# Mutating a nanobody against a Tir chaperone family protein

The target is a bacterial Tir chaperone family protein.

Target sequence: MVNDYLRRFASASELDVSPLDEDGYAEVSRGSAKVGVNVLEEHGVLLLLSRIMDVPKEEREGFYRRLLELNFLVTSDAAFAIDRDRDAVYLRAHRRLSGLDYEEFEDLLGKVAEVADEWDDRLAELFPRD

Starting nanobody, numbered sequentially along the chain: QVQLVESGGGLVQAGGSLRLSCAASGSIFSSYLAGWYRQAPGKQRELVAAIFLSGNTTYADSVKGRFTLSRDNAKNTVYLQMNSLKPEDTAVYYCNVLYFRPYWGQGTQVTVSS

The two are predicted to dock like this:
């Protein structure tokens, strides 16, 4: 199911899409963004993750506020989140596999890829890493 | 890059217990899930137990009540306590951790003799 959706998405979007491997993992690239696609069939979950940038050392409170504002305005069913272990920002989306059709898959994956590609550079400009 | 090293496997008589450990090379606190799969000869790999970042746990029906999954984030280690072992539990057990992608250990053999 999802492997067919990935193939259709690759054809329609012309983005660089790897096939789903035996662990249920694939990658989609759009510009500077790379989206990890995790199909967790045993758990009935689709998990999308894209690394955005390291959390800056300065202006962290303003940075966190901007991430929350973006989550309200631009990420739709995805969200910016912080990986504590790596002190890095990811764009994250989570969906149940049950009832997932191609239109929902395309919308979600496309949005994650688009937002990640747009905001990885823009956030770094607003909050430079030293 | 996370490396996972399983330990604690071996040969045990039916009804016995083993504790599997999976040590990670780095912090696993923010992993989406961590857990154990197993694969017996000629069979497909199957989920045994998983713990999610939320704290929710899932167990395969065949091990529910006998196996207990736990996580020690300070030691970057996931444990599987296996009690009341049966010959049907004989398999290679693989540790699995999911960050932005899945990571797997090399596996540890568990053999339960009758």
């Amino acid at each position: 199911m999802v492997n067919d959706y990935l193939r259709r998405f690759a054809s329609a979007s012309e983005l660089d899409v790897s096939p789903l491997d035996e662990d249920g993992y694939a990658e989609v690239s759009r510009g500077s963004a790379k989206v990890g696609v995790n199909v967790l069939e045993e758990h009935g979950v689709l998990l999308l993750l894209s690394r955005i940038m390291d959390v800056p050392k300065e202006e962290r409170e303003g940075f966190y506020r901007r991430l929350l504002e973006l989550n309200f305005l631009v990420t739709s069913d995805a969200a910016f989140a912080i990986d504590r272990d790596r002190d890095a920002v990811y764009l994250r989306a989570h969906r149940r596999l049950s009832g997932l059709d191609y239109e929902e898959f395309e919308d979600l994956l496309g949005k994650v890829a688009e937002v990640a590609d747009e905001w990885d550079d823009r956030l770094a400009e607003l909050f430079p890493r030293d | 890059q996370v490396q996972l090293v399983e330990s604690g496997g071996g040969l045990v008589q039916a009804g016995g217990s083993l504790r599997l450990s999976c040590a990670a090379s780095g912090s696993i606190f923010s992993s989406y899930l961590a857990g154990w799969y197993r694969q017996a000869p000629g069979k497909q790999r199957e989920l045994v137990a998983a713990i999610f970042l939320s704290g929710n746990t899932t167990y395969a029906d065949s091990v529910k009540g006998r196996f207990t999954l736990s996580r020690d984030n300070a030691k970057n280690t996931v444990y599987l306590q296996m009690n009341s072992l049966k010959p049907e539990d004989t398999a290679v057990y693989y540790c699995n951790v999911l960050y932005f992608r899945p990571y797997w250990g090399q596996g540890t053999q568990v053999t339960v003799s009758s």

Every structure and effect described here is a computed prediction, not a measurement.

## Leucine 98 to isoleucine, tyrosine 99 to lysine

The binder's Leu98 rests on target Leu40, and its Tyr99 hydrogen-bonds to target Asp85. Is this CDR3 variant a weaker or stronger partner?

Stronger, the prediction says, and it becomes the baseline. Ile98 stays on Leu40, while Lys99 forms salt bridges with target Asp83 and Asp85. A positive charge plausibly suits this acidic pair, though neither mutation is tested alone.

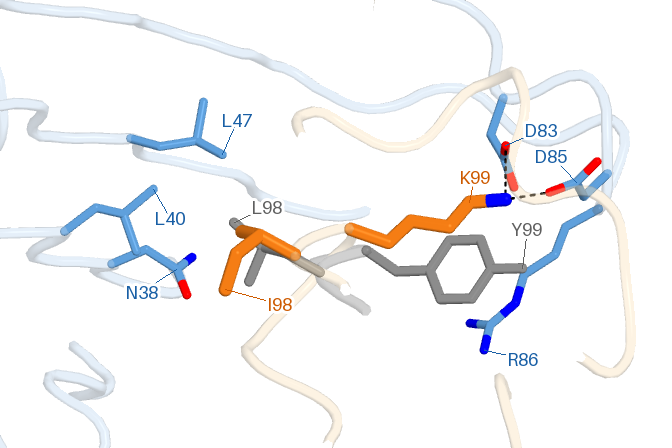
Leucine 98 to isoleucine and tyrosine 99 to lysine (old gray, new orange), near target Leu40, Asp83 and Asp85 (blue). The close-ups each come from a single predicted structure, whose polar contacts are dashed; only those that persist from model to model count as bonds in the text.

## Tyrosine 32 to methionine, lysine 99 to arginine

Binder Tyr32 lies against target Leu40, Val45, Leu47 and His94, hydrogen-bonding to the last; Lys99 bridges the acidic pair. Does this variant show enhanced predicted affinity?

No, greatly diminished, with no reliable placement on the target. Methionine may fail to replace the ring, or arginine may fit poorly despite its charge.

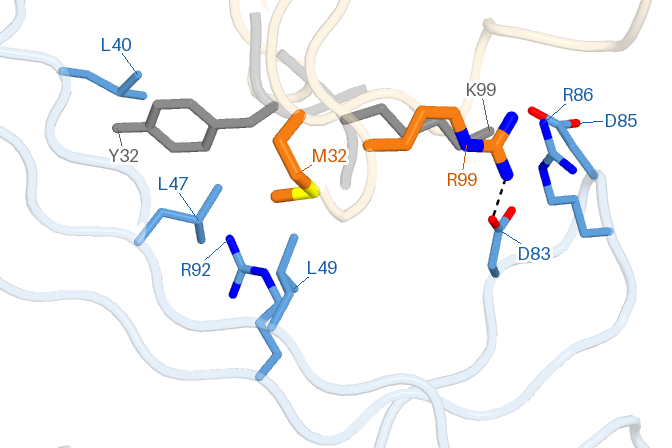
Tyrosine 32 to methionine and lysine 99 to arginine, near target Leu40 and Asp85.

## Arginine 101 to glutamine, tyrosine 103 to histidine

Binder Arg101 leans on target Tyr25, while Tyr103 grazes target Arg86. Do these mutations help or hurt?

They hurt predicted binding. Gln101 keeps Tyr25, His103 has no lasting contact, and binder Phe100 loses target Asp83 and Arg86. Binder Lys99 now sits near Arg86, so repulsion may contribute.

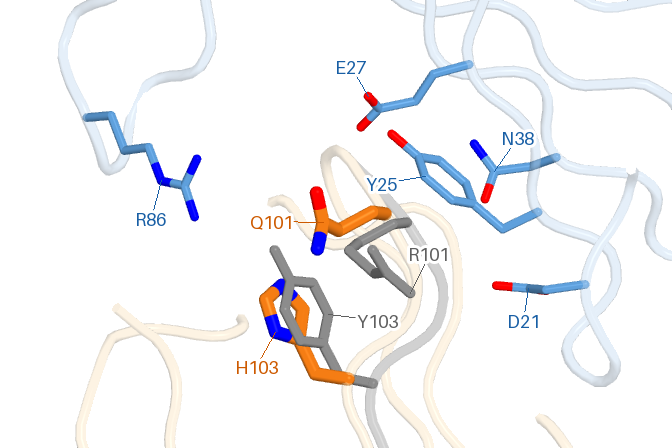
Arginine 101 to glutamine and tyrosine 103 to histidine, near target Tyr25 and Arg86.

## Isoleucine 98 to glycine, arginine 101 to glutamine

These binder residues touch target Leu40 and Tyr25, respectively. Is the variant affinity-enhancing, affinity-reducing or affinity-neutral?

Sharply affinity-reducing, as modelled, and no convincing complex forms. Glycine removes a hydrophobic side chain and may loosen the loop, although glutamine could share the blame.

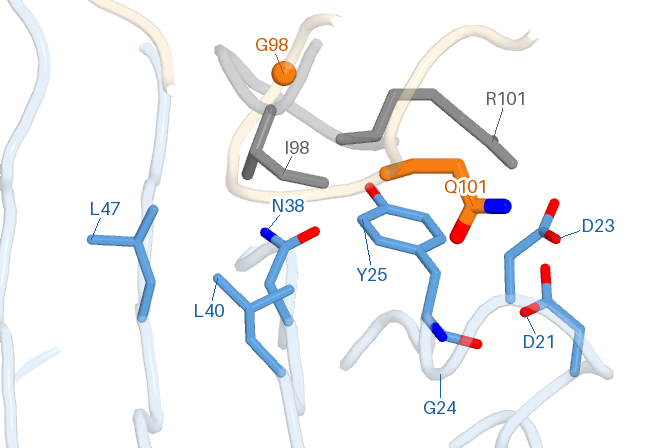
Isoleucine 98 to glycine and arginine 101 to glutamine, overlaid on the baseline pose near target Leu40 and Tyr25.

## Leucine 33 to phenylalanine, phenylalanine 100 to glycine

Binder Leu33 touches target His43. Phe100 nestles against target Asp83, Arg86 and Tyr90, with a backbone hydrogen bond to Asn38. Does this variant compromise binding?

Yes, predicted binding is severely compromised, and the binder's position becomes uncertain. Losing the ring at 100 may leave a gap, while adding one at 33 may cause crowding.

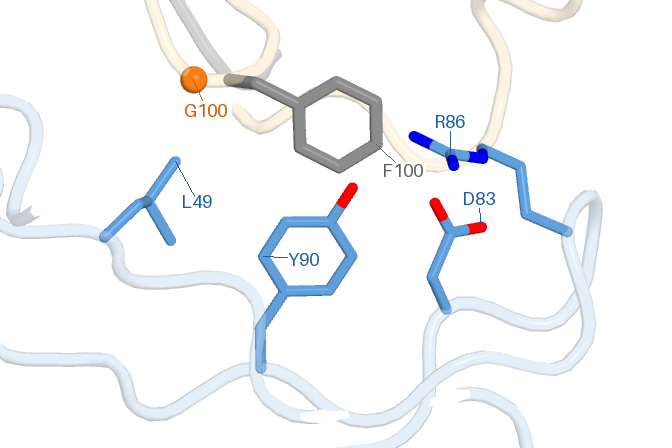
Phenylalanine 100 to glycine, near target Asp83, Arg86 and Tyr90.

## Phenylalanine 100 to leucine

Here only the binder's ring against target Asp83, Arg86 and Tyr90 is replaced. Is this variant a weaker or stronger partner?

Weaker, by prediction. Leu100 retains only Tyr90, suggesting that a flat aromatic ring covers this surface better than a smaller, branched side chain.

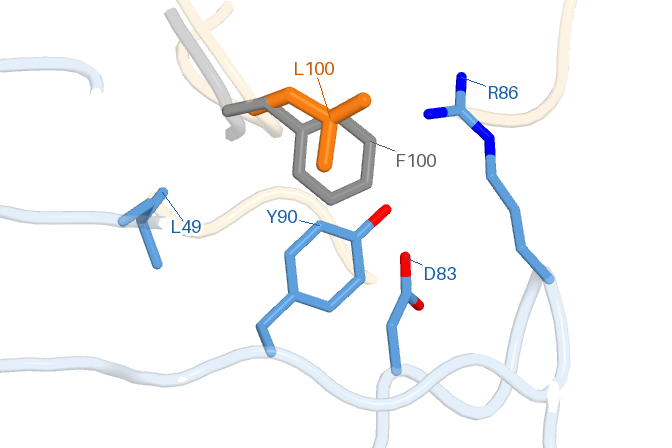
Phenylalanine 100 to leucine, near target Arg86 and Tyr90.

## Isoleucine 98 to glutamine, proline 102 to aspartate

Binder Ile98 contacts target Leu40, and Pro102 sits against target Asp23 and Tyr25. Is predicted affinity enhanced over the baseline?

No, it falls steeply, leaving no trustworthy pose. A polar group beside Leu40 and a negative charge beside Asp23 could each be unfavorable.

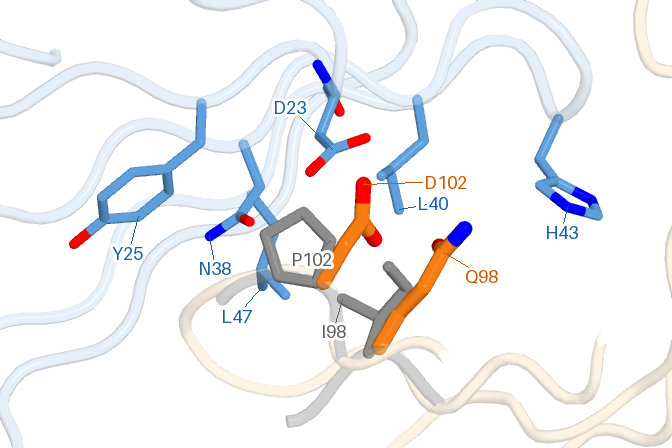
Isoleucine 98 to glutamine and proline 102 to aspartate, overlaid on the baseline pose near target Leu40 and Asp23.

## Proline 102 to arginine

The same binder proline, against target Asp23 and Tyr25, gives way to a long, positive side chain. Does that help or hurt?

It helps predicted binding, and this variant becomes the baseline. Arg102 forms a salt bridge with target Glu42, hydrogen-bonds to the Asp23 backbone and touches Leu40. Binder Tyr37 also bonds to Glu42, and Arg101 replaces binder Arg45 in pairing with Asp23. Charge complementarity probably explains the gain.

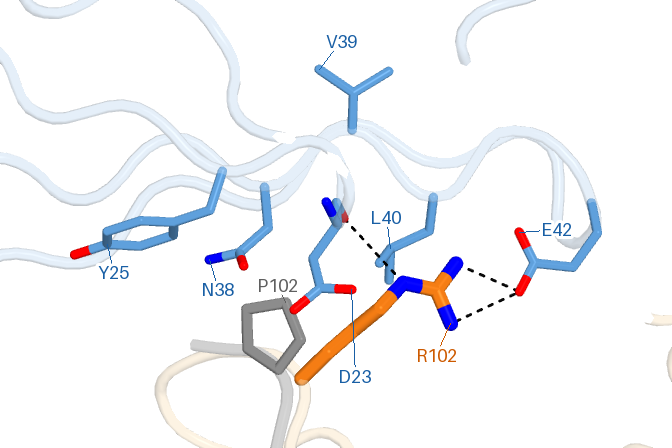
Proline 102 to arginine, near target Asp23, Leu40 and Glu42.

## Arginine 102 to aspartate

Binder Arg102 now spans target Asp23, Leu40 and Glu42. Is reversing its charge affinity-enhancing, affinity-reducing or affinity-neutral?

Strongly affinity-reducing in the prediction, with no dependable binding geometry. The target's two acids likely repel the aspartate.

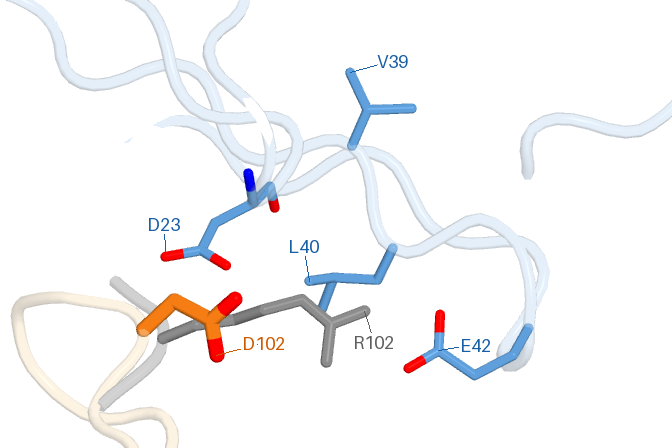
Arginine 102 to aspartate, overlaid on the baseline pose near target Asp23 and Glu42.

## Serine 27 to threonine

In CDR1, Ser27 hydrogen-bonds to target Asp85. Does threonine compromise binding?

No, predicted binding is about the same, and the baseline stays. Thr27 still touches Asp85, now with a backbone hydrogen bond, so the extra methyl seems tolerated.

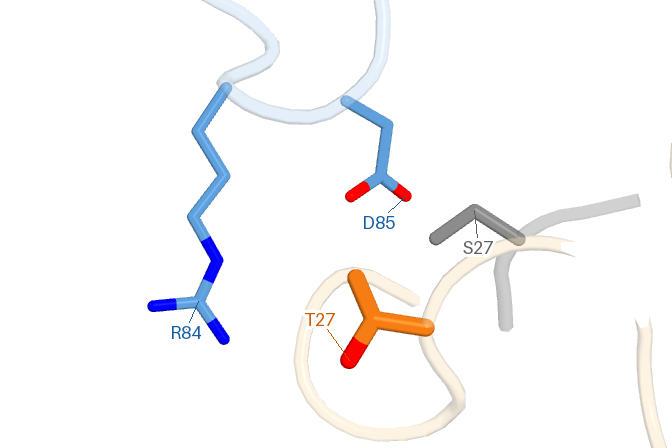
Serine 27 to threonine, near target Arg84 and Asp85.

## Phenylalanine 29 to leucine, phenylalanine 100 to leucine

Binder Phe29 rests on target Arg84, and Phe100 on target Arg86 and Tyr90. Is the double-leucine variant a weaker or stronger partner?

Weaker, as computed. Leu29 only brushes target Arg84 and Asp85, and Leu100 loses Arg86. Leucine at 100 is already unfavorable alone, so Leu29's share is unclear.

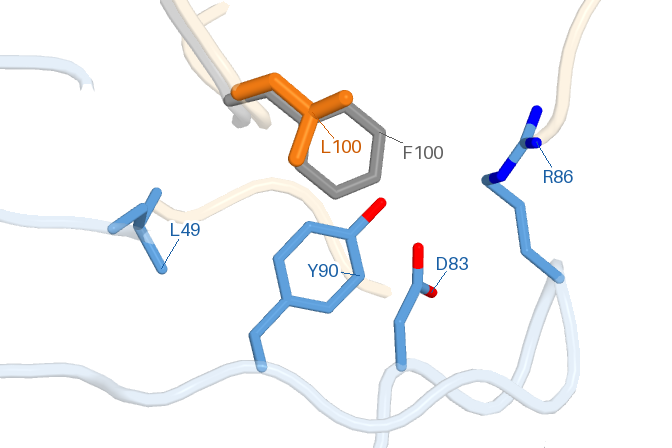
Phenylalanine 100 to leucine, near target Arg86 and Tyr90.

## Phenylalanine 100 to alanine

This mutation trims the binder's side chain against target Arg86 and Tyr90 to a methyl group. Is predicted affinity enhanced?

No, diminished. Ala100 keeps the backbone bond to target Asn38 but none of the packing, which again points to the ring's value.

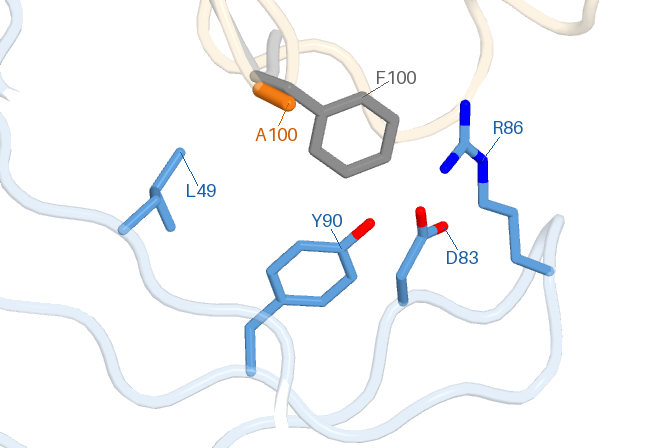
Phenylalanine 100 to alanine, near target Arg86 and Tyr90.

## Serine 27 to tyrosine, arginine 102 to asparagine

Binder Ser27 hydrogen-bonds to target Asp85, and Arg102 pairs with target Glu42. Do the mutations help or hurt?

They hurt predicted binding badly. Tyr27 touches Asp85 without bonding, and Asn102 reaches target Asp23, Asn38 and Leu40 but not Glu42. Binder Tyr32 also loses target His94. The missing salt bridge may matter, but either mutation could contribute.

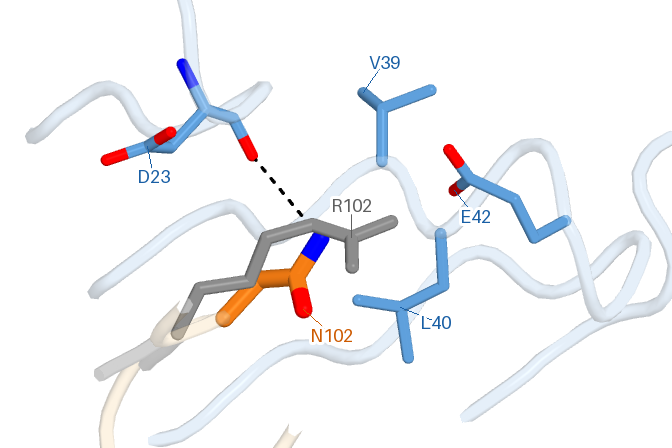
Arginine 102 to asparagine, near target Asp23 and Glu42.

## Phenylalanine 100 to leucine, arginine 101 to valine

Binder Phe100 contacts target Arg86 and Tyr90, while Arg101 lies on target Tyr25 and pairs with Asp21 and Asp23. Does this variant enhance affinity, reduce it or leave it alone?

It greatly reduces predicted affinity, and no credible pose emerges. Losing the salt bridges probably compounds the cost of leucine at 100.

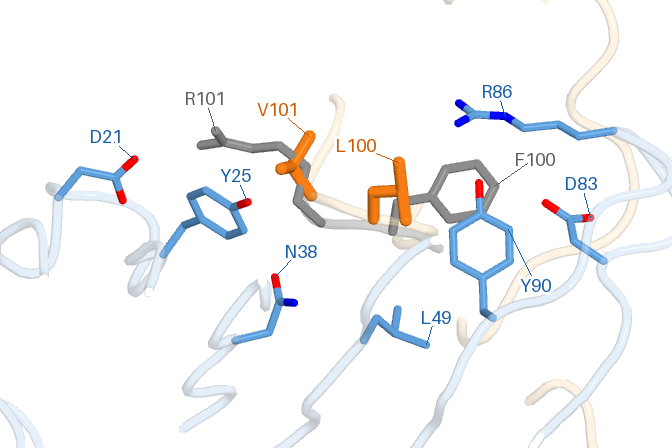
Phenylalanine 100 to leucine and arginine 101 to valine, near target Asp21, Tyr25 and Tyr90.

## Asparagine 56 to arginine

Asn56, in CDR2, has no consistent contact with the target. Does arginine compromise binding?

No, modelled binding is essentially unchanged, and the baseline stands. Arg56 finds no partner either, presumably being too far away.

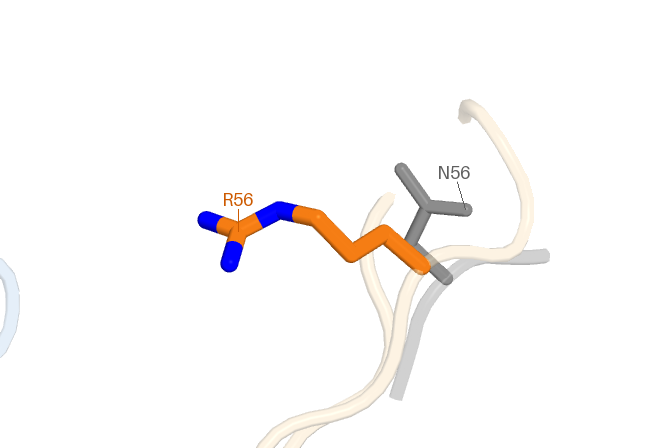
Asparagine 56 to arginine, with no target residue close enough to draw.

## Phenylalanine 29 to lysine, threonine 57 to isoleucine

Binder Phe29 lies against target Arg84, while Thr57 makes no persistent contact. Is this variant a weaker or stronger partner?

Stronger, by prediction, making it the baseline. Lys29 rests on target Asp85 with a backbone hydrogen bond, and Ile57 stays out of contact. Binder Ser27 gains target Arg86, while Arg101 loses its bridge to target Asp23. CDR1 may sit better, but the contacts do not settle which mutation helps.

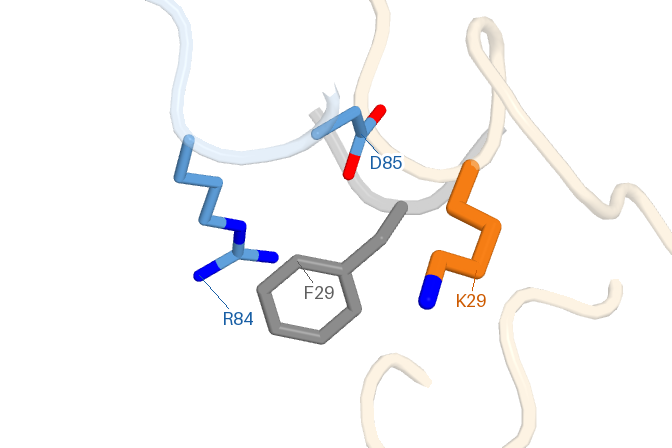
Phenylalanine 29 to lysine, near target Arg84 and Asp85.

## Serine 30 to threonine, phenylalanine 100 to tryptophan

Binder Ser30 hydrogen-bonds to target Asp85, and Phe100 covers target Asp83, Arg86 and Tyr90. Does this variant show enhanced predicted affinity?

No, diminished. Thr30 adds contact with target Arg84, and Trp100 adds hydrogen bonds to Asp83 and Tyr90. However, binder Ser27 loses Arg86, and Arg102 loses its bond to the target's Asp23 backbone. Extra bulk may shift the binder, though the contacts give no clear explanation.

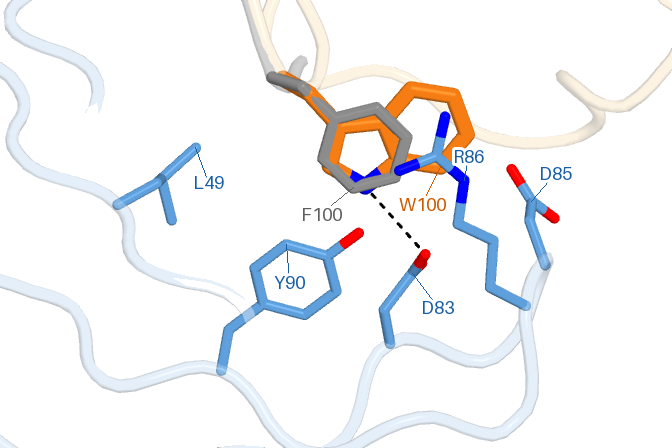
Phenylalanine 100 to tryptophan, near target Asp83, Arg86 and Tyr90.

## What the target wants from a binder

The best design carries leucine 98 to isoleucine, tyrosine 99 to lysine, proline 102 to arginine, phenylalanine 29 to lysine and threonine 57 to isoleucine. Its interface is confidently modelled, and its predicted binding is far better than the starting nanobody's.

Final sequence: QVQLVESGGGLVQAGGSLRLSCAASGSIKSSYLAGWYRQAPGKQRELVAAIFLSGNITYADSVKGRFTLSRDNAKNTVYLQMNSLKPEDTAVYYCNVIKFRRYWGQGTQVTVSS

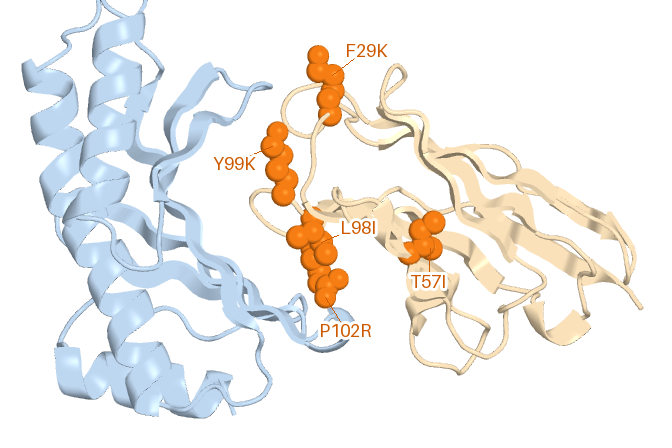
The final complex, with the target pale blue, the binder pale orange and the mutated side chains as orange spheres.

The predictions favor a positively charged CDR3 facing the target's acids: Lys99 at Asp83 and Asp85, Arg101 at Asp21, and Arg102 at Glu42. They also favor hydrophobic packing, with binder Ile98 and Tyr32 on target Leu40 and Phe100 against target Arg86 and Tyr90. In support, binder Lys29 and Ser30 hydrogen-bond to target Asp85, and framework Tyr37 and Trp104 to target Glu42 and Asp23.

They disfavor an acid at binder position 102 and smaller side chains at 100. Glycine or glutamine at 98, methionine at 32, tryptophan at 100 and uncharged residues at 101 also look risky, though each appears only alongside another mutation.